# Editing a minibinder against a putative restriction endonuclease domain

The target is a putative restriction endonuclease domain-containing protein from Nocardioidaceae.

Target sequence: MEALQRIPMSWEEYLATPEHPRHEWVDGVVVVNPDPVWRHQRTARKLANAFDAVPGLFGSTSGNIRLPGNRVRIPDAYATTKPEGLFVDQPVLVVEVLSASTRSEDLLRKPPEYAAAGIEQFWIVDPEHRTLEVHRSVEGRWELLVRLDDATPSGDLAIGDHGTAHIDLLDLLDG

Starting binder: MSIERFYEENPEAKEDRELAREMEREILKLLGVEPRDLSLEDPEVRAIFANSRELVEEYKRRRRARQ

A model of the two together, with the target as the first chain:
């Protein structure tokens, strides 16, 4: 497993590059994420579609989420009430689908970053352990709302006051 | 452009990178686990989630102290 490529770049240089497809900018460093495998992309797309079906929400993949503290992250999926241009500020939720190369970023560094941005929910899918967890932000901290796993493989998952998404974990991971 | 030359030409980015690396090393040392072995079941990962506000405030404090 290769380590993530890191390319130093000023904020102004980052903004001047019109294409950011796999590049996150974190404190003066562009982190180049590896291309996700087909299955990983499909899982993220299914979640984005589930969010897009909720009235008033717009689900998508690979958006540029602008965060406080000189950070731009590209979550695997997100949902917003205001689908805007190149950058999305404060989406309702973000999703990370774990892979071996990104576990440290997703589990150690991104949770505080997303909390600082005031994002309402953080969804984590672990294909290796076959789980999905939904966390809500409470005073800048993540609180577990619901966990799906092989013993509890589906549910109607609330997205705050925005609505409910029906998630079937077997379809999400294997379909 | 090489990473070395970029940092020579952009010292403020070097300082930001050093702070981020310092905090990452501290977190990994506290967790005592390999990054590739991390899971949501790890109590240390649970602690990161539950204390995210405190981690953000510590990063902000250290960044201000470097200015």
């Amino acid at each position: 497993m290769e380590a993530l490529q890191r390319i130093p770049m000023s904020w102004e240089e980052y903004l001047a590059t019109p294409e950011h497809p796999r590049h996150e900018w974190v404190d003066g460093v562009v982190v180049v994420n590896p291309d996700p495998v087909w299955r990983h992309q499909r899982t993220a797309r299914k979640l984005a579609n589930a969010f897009d079906a909720v009235p008033g929400l717009f689900g998508s993949t690979s958006g540029n989420i602008r965060l406080p503290g000189n950070r731009v992250r590209i979550p695997d999926a997100y949902a917003t009430t205001k689908p805007e241009g190149l950058f999305v500020d404060q989406p309702v939720l973000v999703v990370e689908v774990l892979s071996a190369s990104t576990r440290s970023e997703d589990l150690l560094r991104k949770p505080p970053e997303y909390a600082a941005a005031g994002i309402e929910q953080f969804w984590i899918v672990d294909p290796e352990h076959r789980t999905l967890e939904v966390h809500r932000s409470v005073e800048g901290r993540w609180e577990l709302l619901v966990r799906l796993d092989d013993a509890t493989p589906s549910g109607d998952l609330a997205i705050g006051d925005h609505g409910t998404a029906h998630i079937d974990l077997l379809d999400l991971l294997d379909g | 452009m090489s990473i070395e030359r970029f940092y020579e030409e952009n010292p403020e980015a070097k300082e930001d990178r050093e702070l981020a690396r310092e905090m990452e090393r501290e977190i990994l040392k506290l967790l005592g686990v390999e990054p590739r072995d991390l899971s949501l079941e790890d109590p240390e990962v649970r602690a990161i989630f539950a204390n995210s506000r405190e981690l953000v405030e510590e990063y902000k404090r250290r960044r201000r102290a470097r200015q």

All structures here are predicted, and the binding outcomes are computed from them, not measured.

## R36Q and A50I

With R36Q in a loop and A50I in helix 3, predicted affinity decreases sharply. Both original residues are peripheral: R36 grazes the target's A100 and R103, and A50 its R141 and W142. The mutant cannot be placed reliably, and such light contacts do not explain why. The starting design remains the current lead.

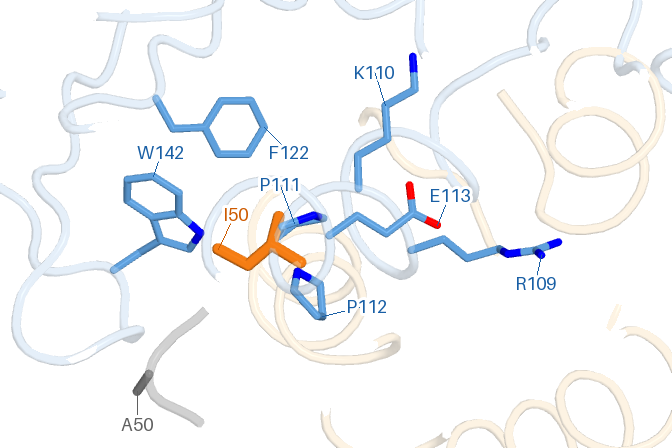
A50I overlaid on the earlier pose near target P111, F122 and W142, with the old side chain gray, the new one orange and target residues blue. Only one of the repeated predictions is pictured each time, with dashes for its possible hydrogen bonds; the text follows the consensus of the predictions, so the two can differ.

## F49I and S52R

The helix 3 edits F49I and S52R are predicted to impair binding severely. F49 fills a largely hydrophobic pocket formed by target L107, P111, F122, I124, H135 and W142, while S52 rests against target P112. No dependable complex emerges. Isoleucine may underfill the pocket, or arginine may crowd the proline.

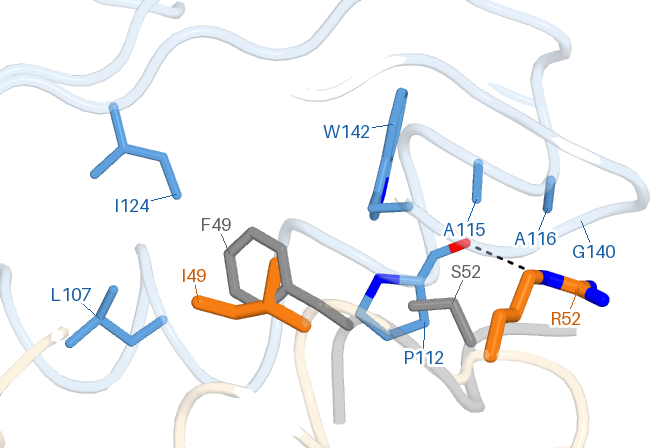
F49I and S52R with target L107, P112, I124 and W142.

## A20I, E24R, L38F and S52L

This mutant combines A20I and E24R in helix 2, L38F in the loop and S52L in helix 3. It scores far below the current lead, with an uncertain binding mode. E24 forms a salt bridge with target R109, which an arginine would probably repel. The other edits add bulk near target D27, L108 and P112, so the cause cannot be isolated.

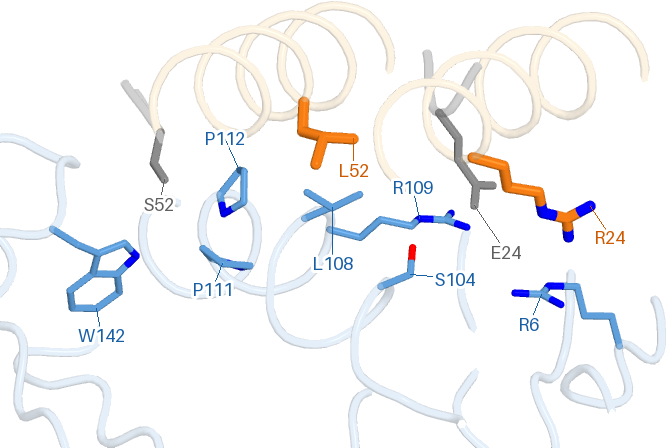
E24R and S52L overlaid on the earlier pose near target R109 and P112.

## D16N and R53K

D16N in helix 2 with R53K in helix 3 is expected to give a much weaker binder. N16 moves closer against target D27. K53 keeps arginine's backbone hydrogen bond to target G140 and stays near the like-charged R141, but loses the salt bridge to E139. That loss may contribute, as may removing D16's charge.

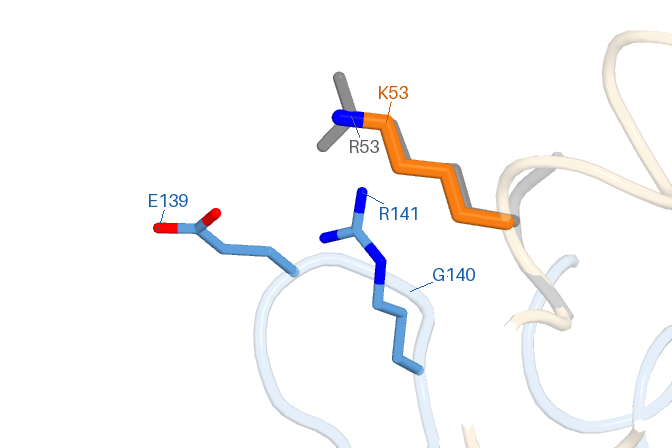
R53K beside target E139, G140 and R141.

## Y7V and E54S

Predicted affinity decreases steeply with Y7V in helix 1 and E54S in helix 3. The edits remove a ring lying against target P8 and a carboxylate paired with target R141. The mutant has no trustworthy pose, and either loss could matter.

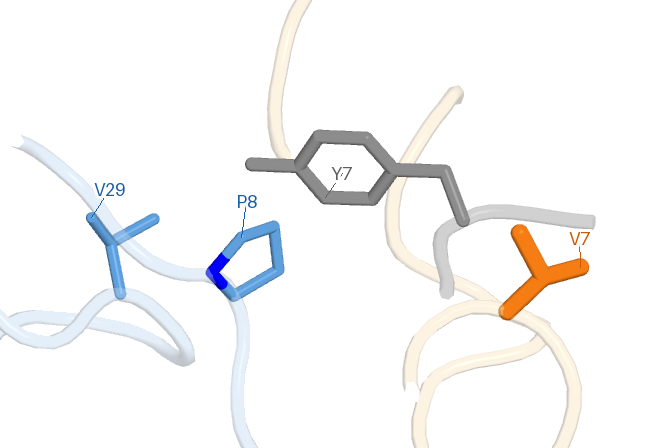
Y7V overlaid on the earlier pose near target P8 and V29.

## A50E and S52D

Together, A50E and S52D in helix 3 are predicted to be very harmful. They replace small residues near target W142 and P112 with acids, and the modelled complex becomes unreliable. The cost of shedding water from charges beside these nonpolar rings is a plausible reason.

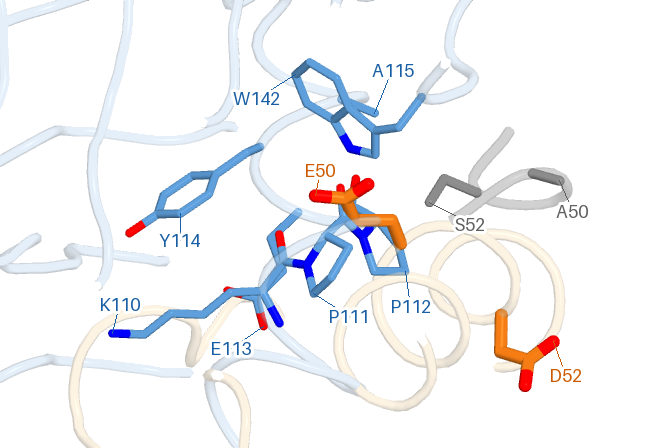
S52D and A50E overlaid on the earlier pose near target P112 and W142.

## R17Q and Y59F

The mutant with R17Q in helix 2 and Y59F in helix 3 scores far above the current lead and replaces it. R17 has no consistent partner, whereas Q17 lies against target D27 and V29. Lacking a hydroxyl, F59 gives up the hydrogen bond to D27 and only brushes target R71.

The binder's N-terminus also engages more: its M1 backbone hydrogen-bonds to target S10, and I3 reaches target M9 and G28. Better seating of this end may explain the gain, though neither edit can be credited alone.

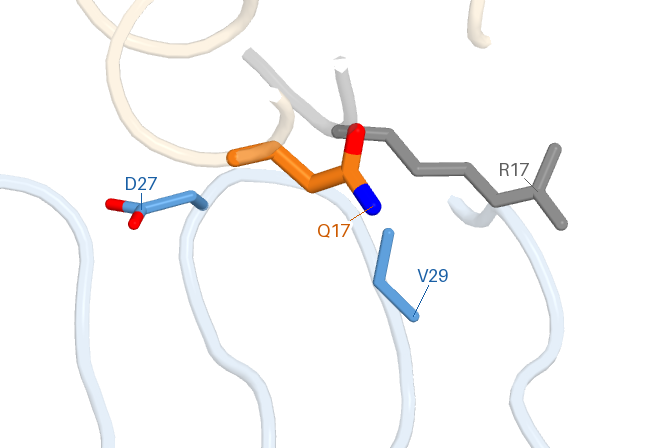
R17Q beside target D27 and V29.

## E24K and F49M

E24K in helix 2 and F49M in helix 3 are predicted to impair binding greatly. K24 trades a hydrogen bond to target S104 and the R109 salt bridge for a bridge to target E105. M49 retains most pocket contacts but misses L107. The binder shifts and sheds its newly gained N-terminal contacts, suggesting that these local substitutes do not hold the same alignment.

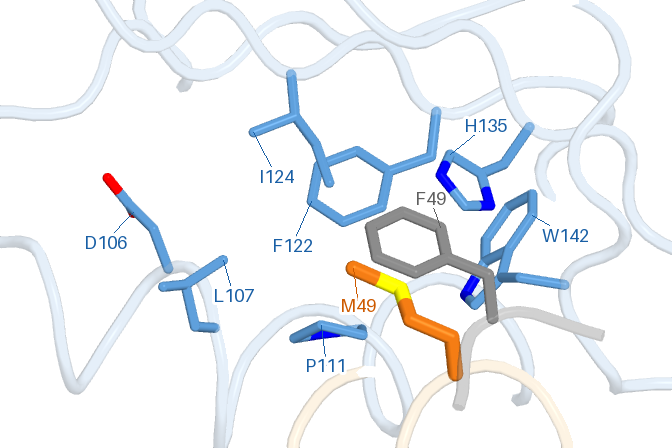
F49M among target L107, P111, F122, I124, H135 and W142.

## E41I and F49L

A much weaker binder is expected from the loop edit E41I with F49L in helix 3, and its placement is unresolved. Isoleucine cannot reproduce E41's salt bridge to target R147. Leucine is hydrophobic but lacks the broad, flat ring that probably suits the target's pocket.

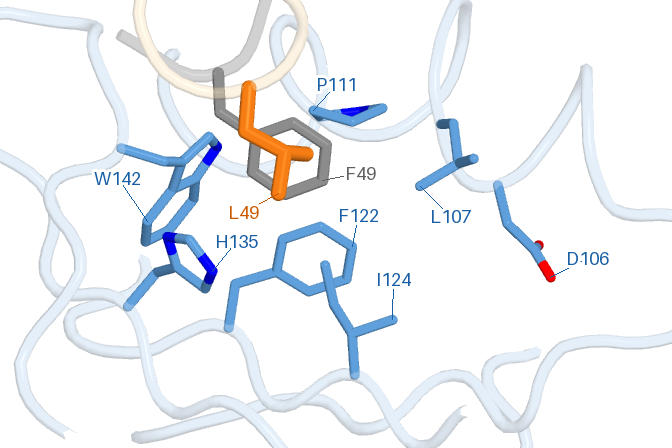
F49L among target L107, F122, I124 and W142.

## M1V, E24M, L40K and F49V

This mutant pairs M1V at the N-terminus and E24M in helix 2 with L40K in the loop and F49V in helix 3. Predicted affinity decreases drastically, and no credible pose results. The edits shrink the pocket residue, remove the charge facing target R109, and put lysine where L40 meets hydrophobic target L107 and I124. Any of these could be costly.

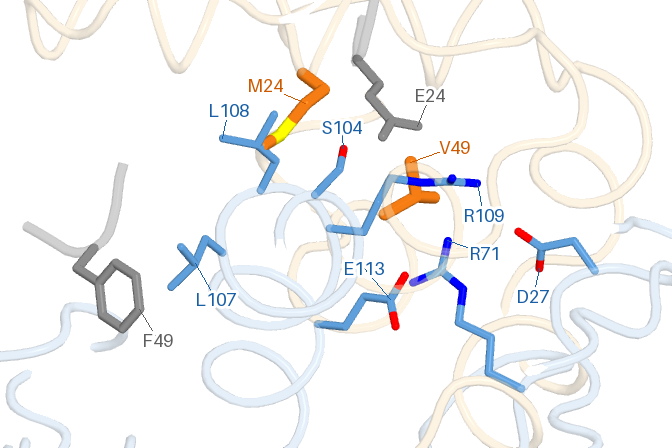
F49V and E24M overlaid on the earlier pose near target L107, L108 and R109.

## E24Q and A50I

With E24Q in helix 2 and A50I in helix 3, the mutant scores far below the current lead. Its position on the target is uncertain. Glutamine matches glutamate's size but cannot form the salt bridge to target R109. A50I now appears in two heavy losses, so it is also suspect.

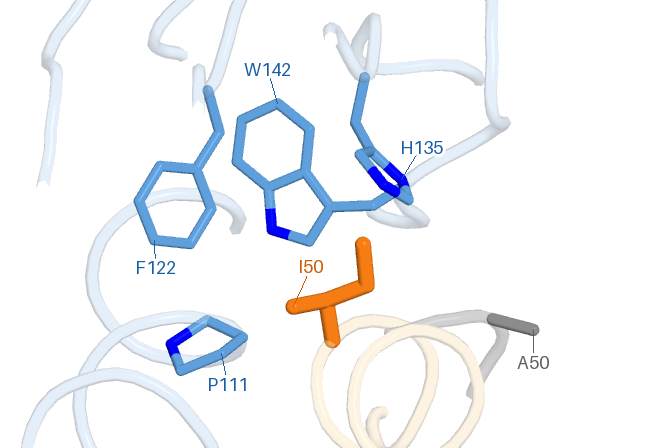
A50I overlaid on the earlier pose near target F122, H135 and W142.

## A50V and L55R

The helix 3 edits A50V and L55R are predicted to improve binding, and both enter the current lead. V50 takes over from F49 the backbone hydrogen bond to target W142, while R55 abandons leucine's contact with target P112.

Elsewhere, binder D16 gains a salt bridge to target R71 and S52 reaches target P111, although V45 and I48 lose contacts. Helix 3 may be settling differently. Valine might fit where the larger isoleucine or charged glutamate does not, but none is tested alone.

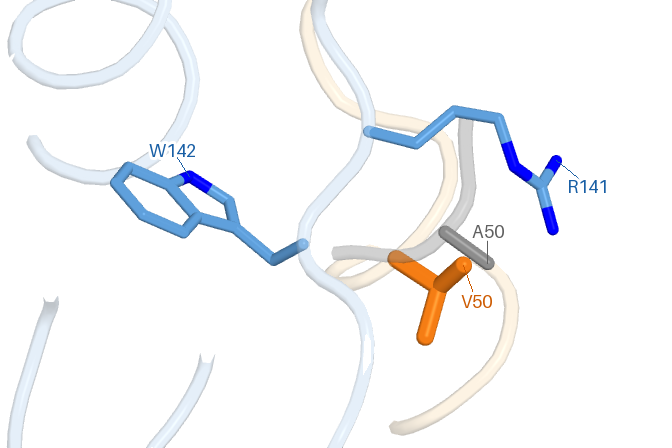
A50V beside target R141 and W142.

## I3N and R36Y

I3N in helix 1 and R36Y in the loop are predicted to be harmless, with about the same outcome as the current lead, which stays. N3 remains against target P8 and M9 and hydrogen-bonds to the G28 backbone. Y36 keeps target A100 and adds target M1, but loses a backbone hydrogen bond to R103. The binder's own M1 also loses hydrogen bonds, so gains and losses may cancel.

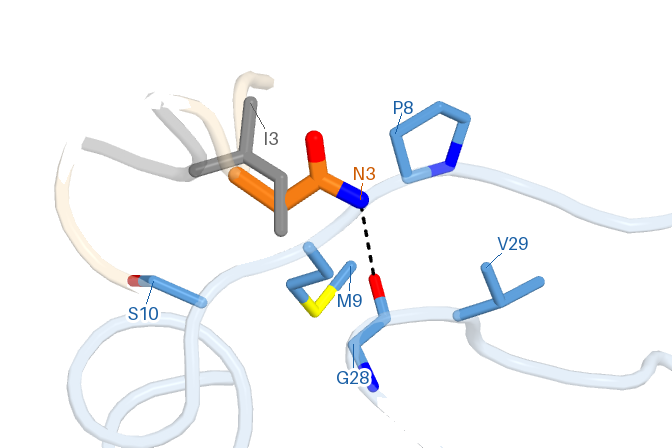
I3N beside target P8, M9 and G28.

## L19V, P35F, A47E and R53K

Predicted affinity increases with L19V in helix 2, P35F in the loop, and A47E and R53K in helix 3. All four are carried forward. P35 only skims target R103 and S104, whereas F35 spreads across target M1, E2, A3 and S101. Positions 19 and 47 have no lasting target contact before or after.

K53 lies against target A115 and A116, in place of A116 and G140. Arginine has already lost its E139 salt bridge in this background, which may be why lysine is now tolerated.

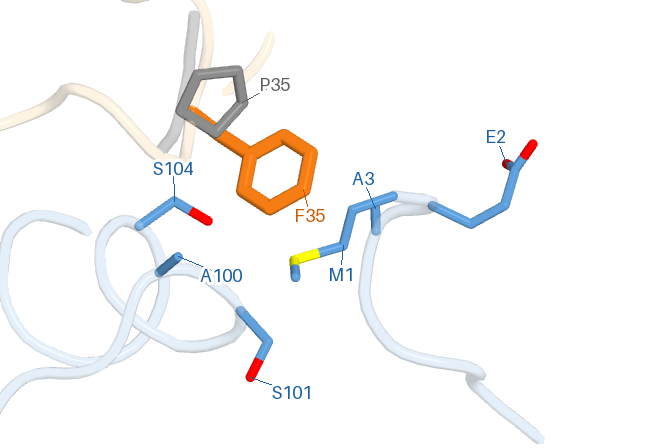
P35F beside target M1, E2, A3 and S101.

## Q17N, E24W, L28F and R36K

The helix 2 edits Q17N, E24W and L28F, joined by R36K in the loop, are predicted to be severely harmful. No reliable arrangement is found. Tryptophan removes the charge facing target R109, and phenylalanine may crowd L28's contact with target L108. The effects of shorter side chains near target V29 and A100 cannot be separated from these.

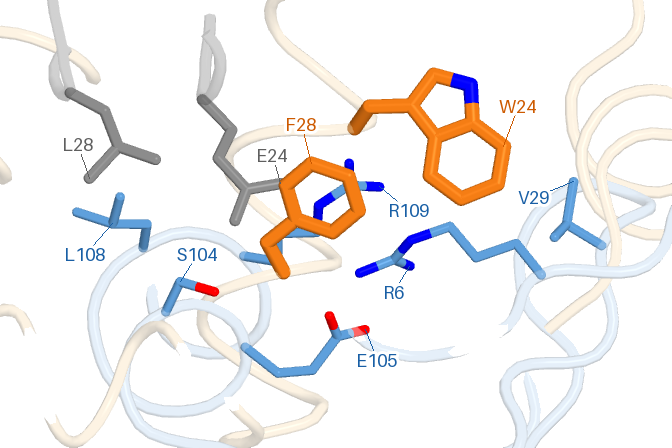
E24W and L28F overlaid on the earlier pose near target S104, L108 and R109.

## Q17Y and F35P

Carrying Q17Y in helix 2 and the loop reversion F35P, this mutant scores level with the current lead and is not adopted. Y17 touches target V29 just as glutamine does, while P35 gives up the contacts with the target's N-terminus. Unless tyrosine compensates, F35's extra contacts contribute little to predicted binding, a reminder that more contact need not mean a better design.

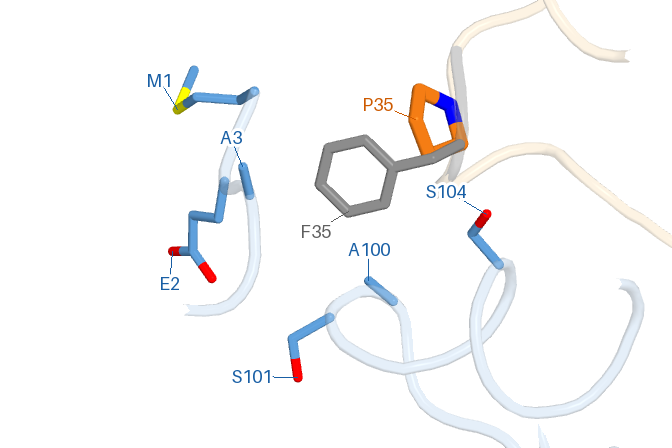
F35P beside target M1, E2, A3 and S101.

## E41A and N51V

E41A in the loop and N51V in helix 3 are expected to make a far weaker binder. A41 loses both the salt bridge to target R147 and the contact with H129. V51 cannot replace asparagine's hydrogen bond to target R141. Losing polar partners for two arginines probably outweighs any relief from E41's repulsion with target E133.

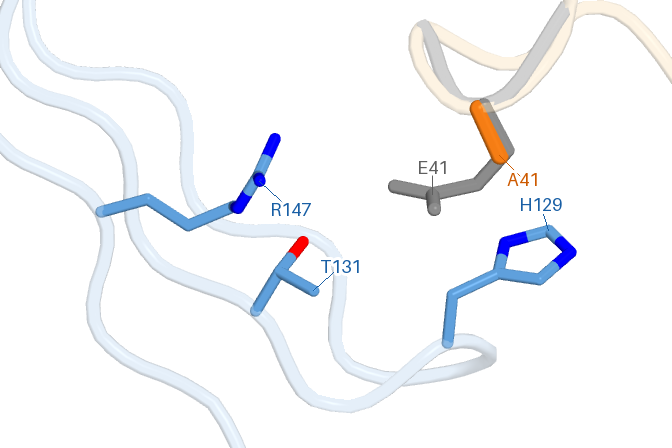
E41A near target H129, T131 and R147.

## The final design

The best design carries R17Q, L19V, P35F, A47E, A50V, R53K, L55R and Y59F. It scores far above the start, with a confidently predicted interface.

Final binder: MSIERFYEENPEAKEDQEVAREMEREILKLLGVEFRDLSLEDPEVREIFVNSKERVEEFKRRRRARQ

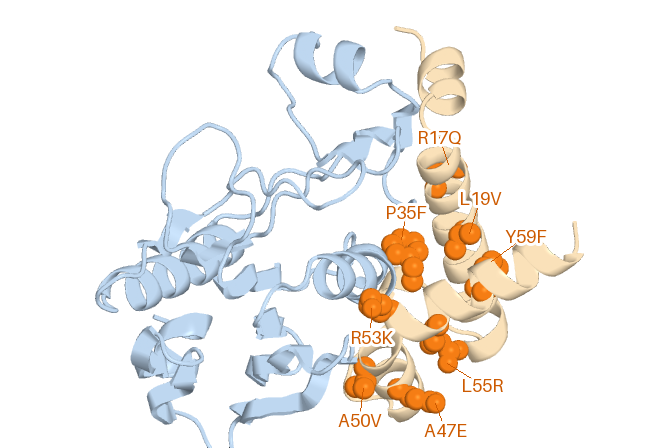
The final complex, with the target pale blue, the binder pale orange and side chains that differ from the start as orange spheres.

## What this target wants

The predictions favor a hydrophobic core: binder F49 in the pocket lined by target F122, I124 and W142, L40 against target L107, and I27, L28 and L38 around target L108. They also favor small side chains at binder positions 50 and 52, valine and serine here.

Around this core, the modelled interface matches the target's charges. Binder E24, E41 and D16 pair with target R109, R147 and R71, binder R46 pairs with target E133, and N51 hydrogen-bonds to target R141. Helix 1 and Q17 cover the target's P8–S10 and D27–V29 stretches. Binder positions 3, 17, 35 and 36 accept some variation.

The predictions argue against replacing F49 with a nonaromatic residue, removing the acids at 24 or 41, adding bulk or charge at 52, and placing isoleucine or glutamate at 50. Every mutant combines edits, so these preferences are inferences from recurring patterns.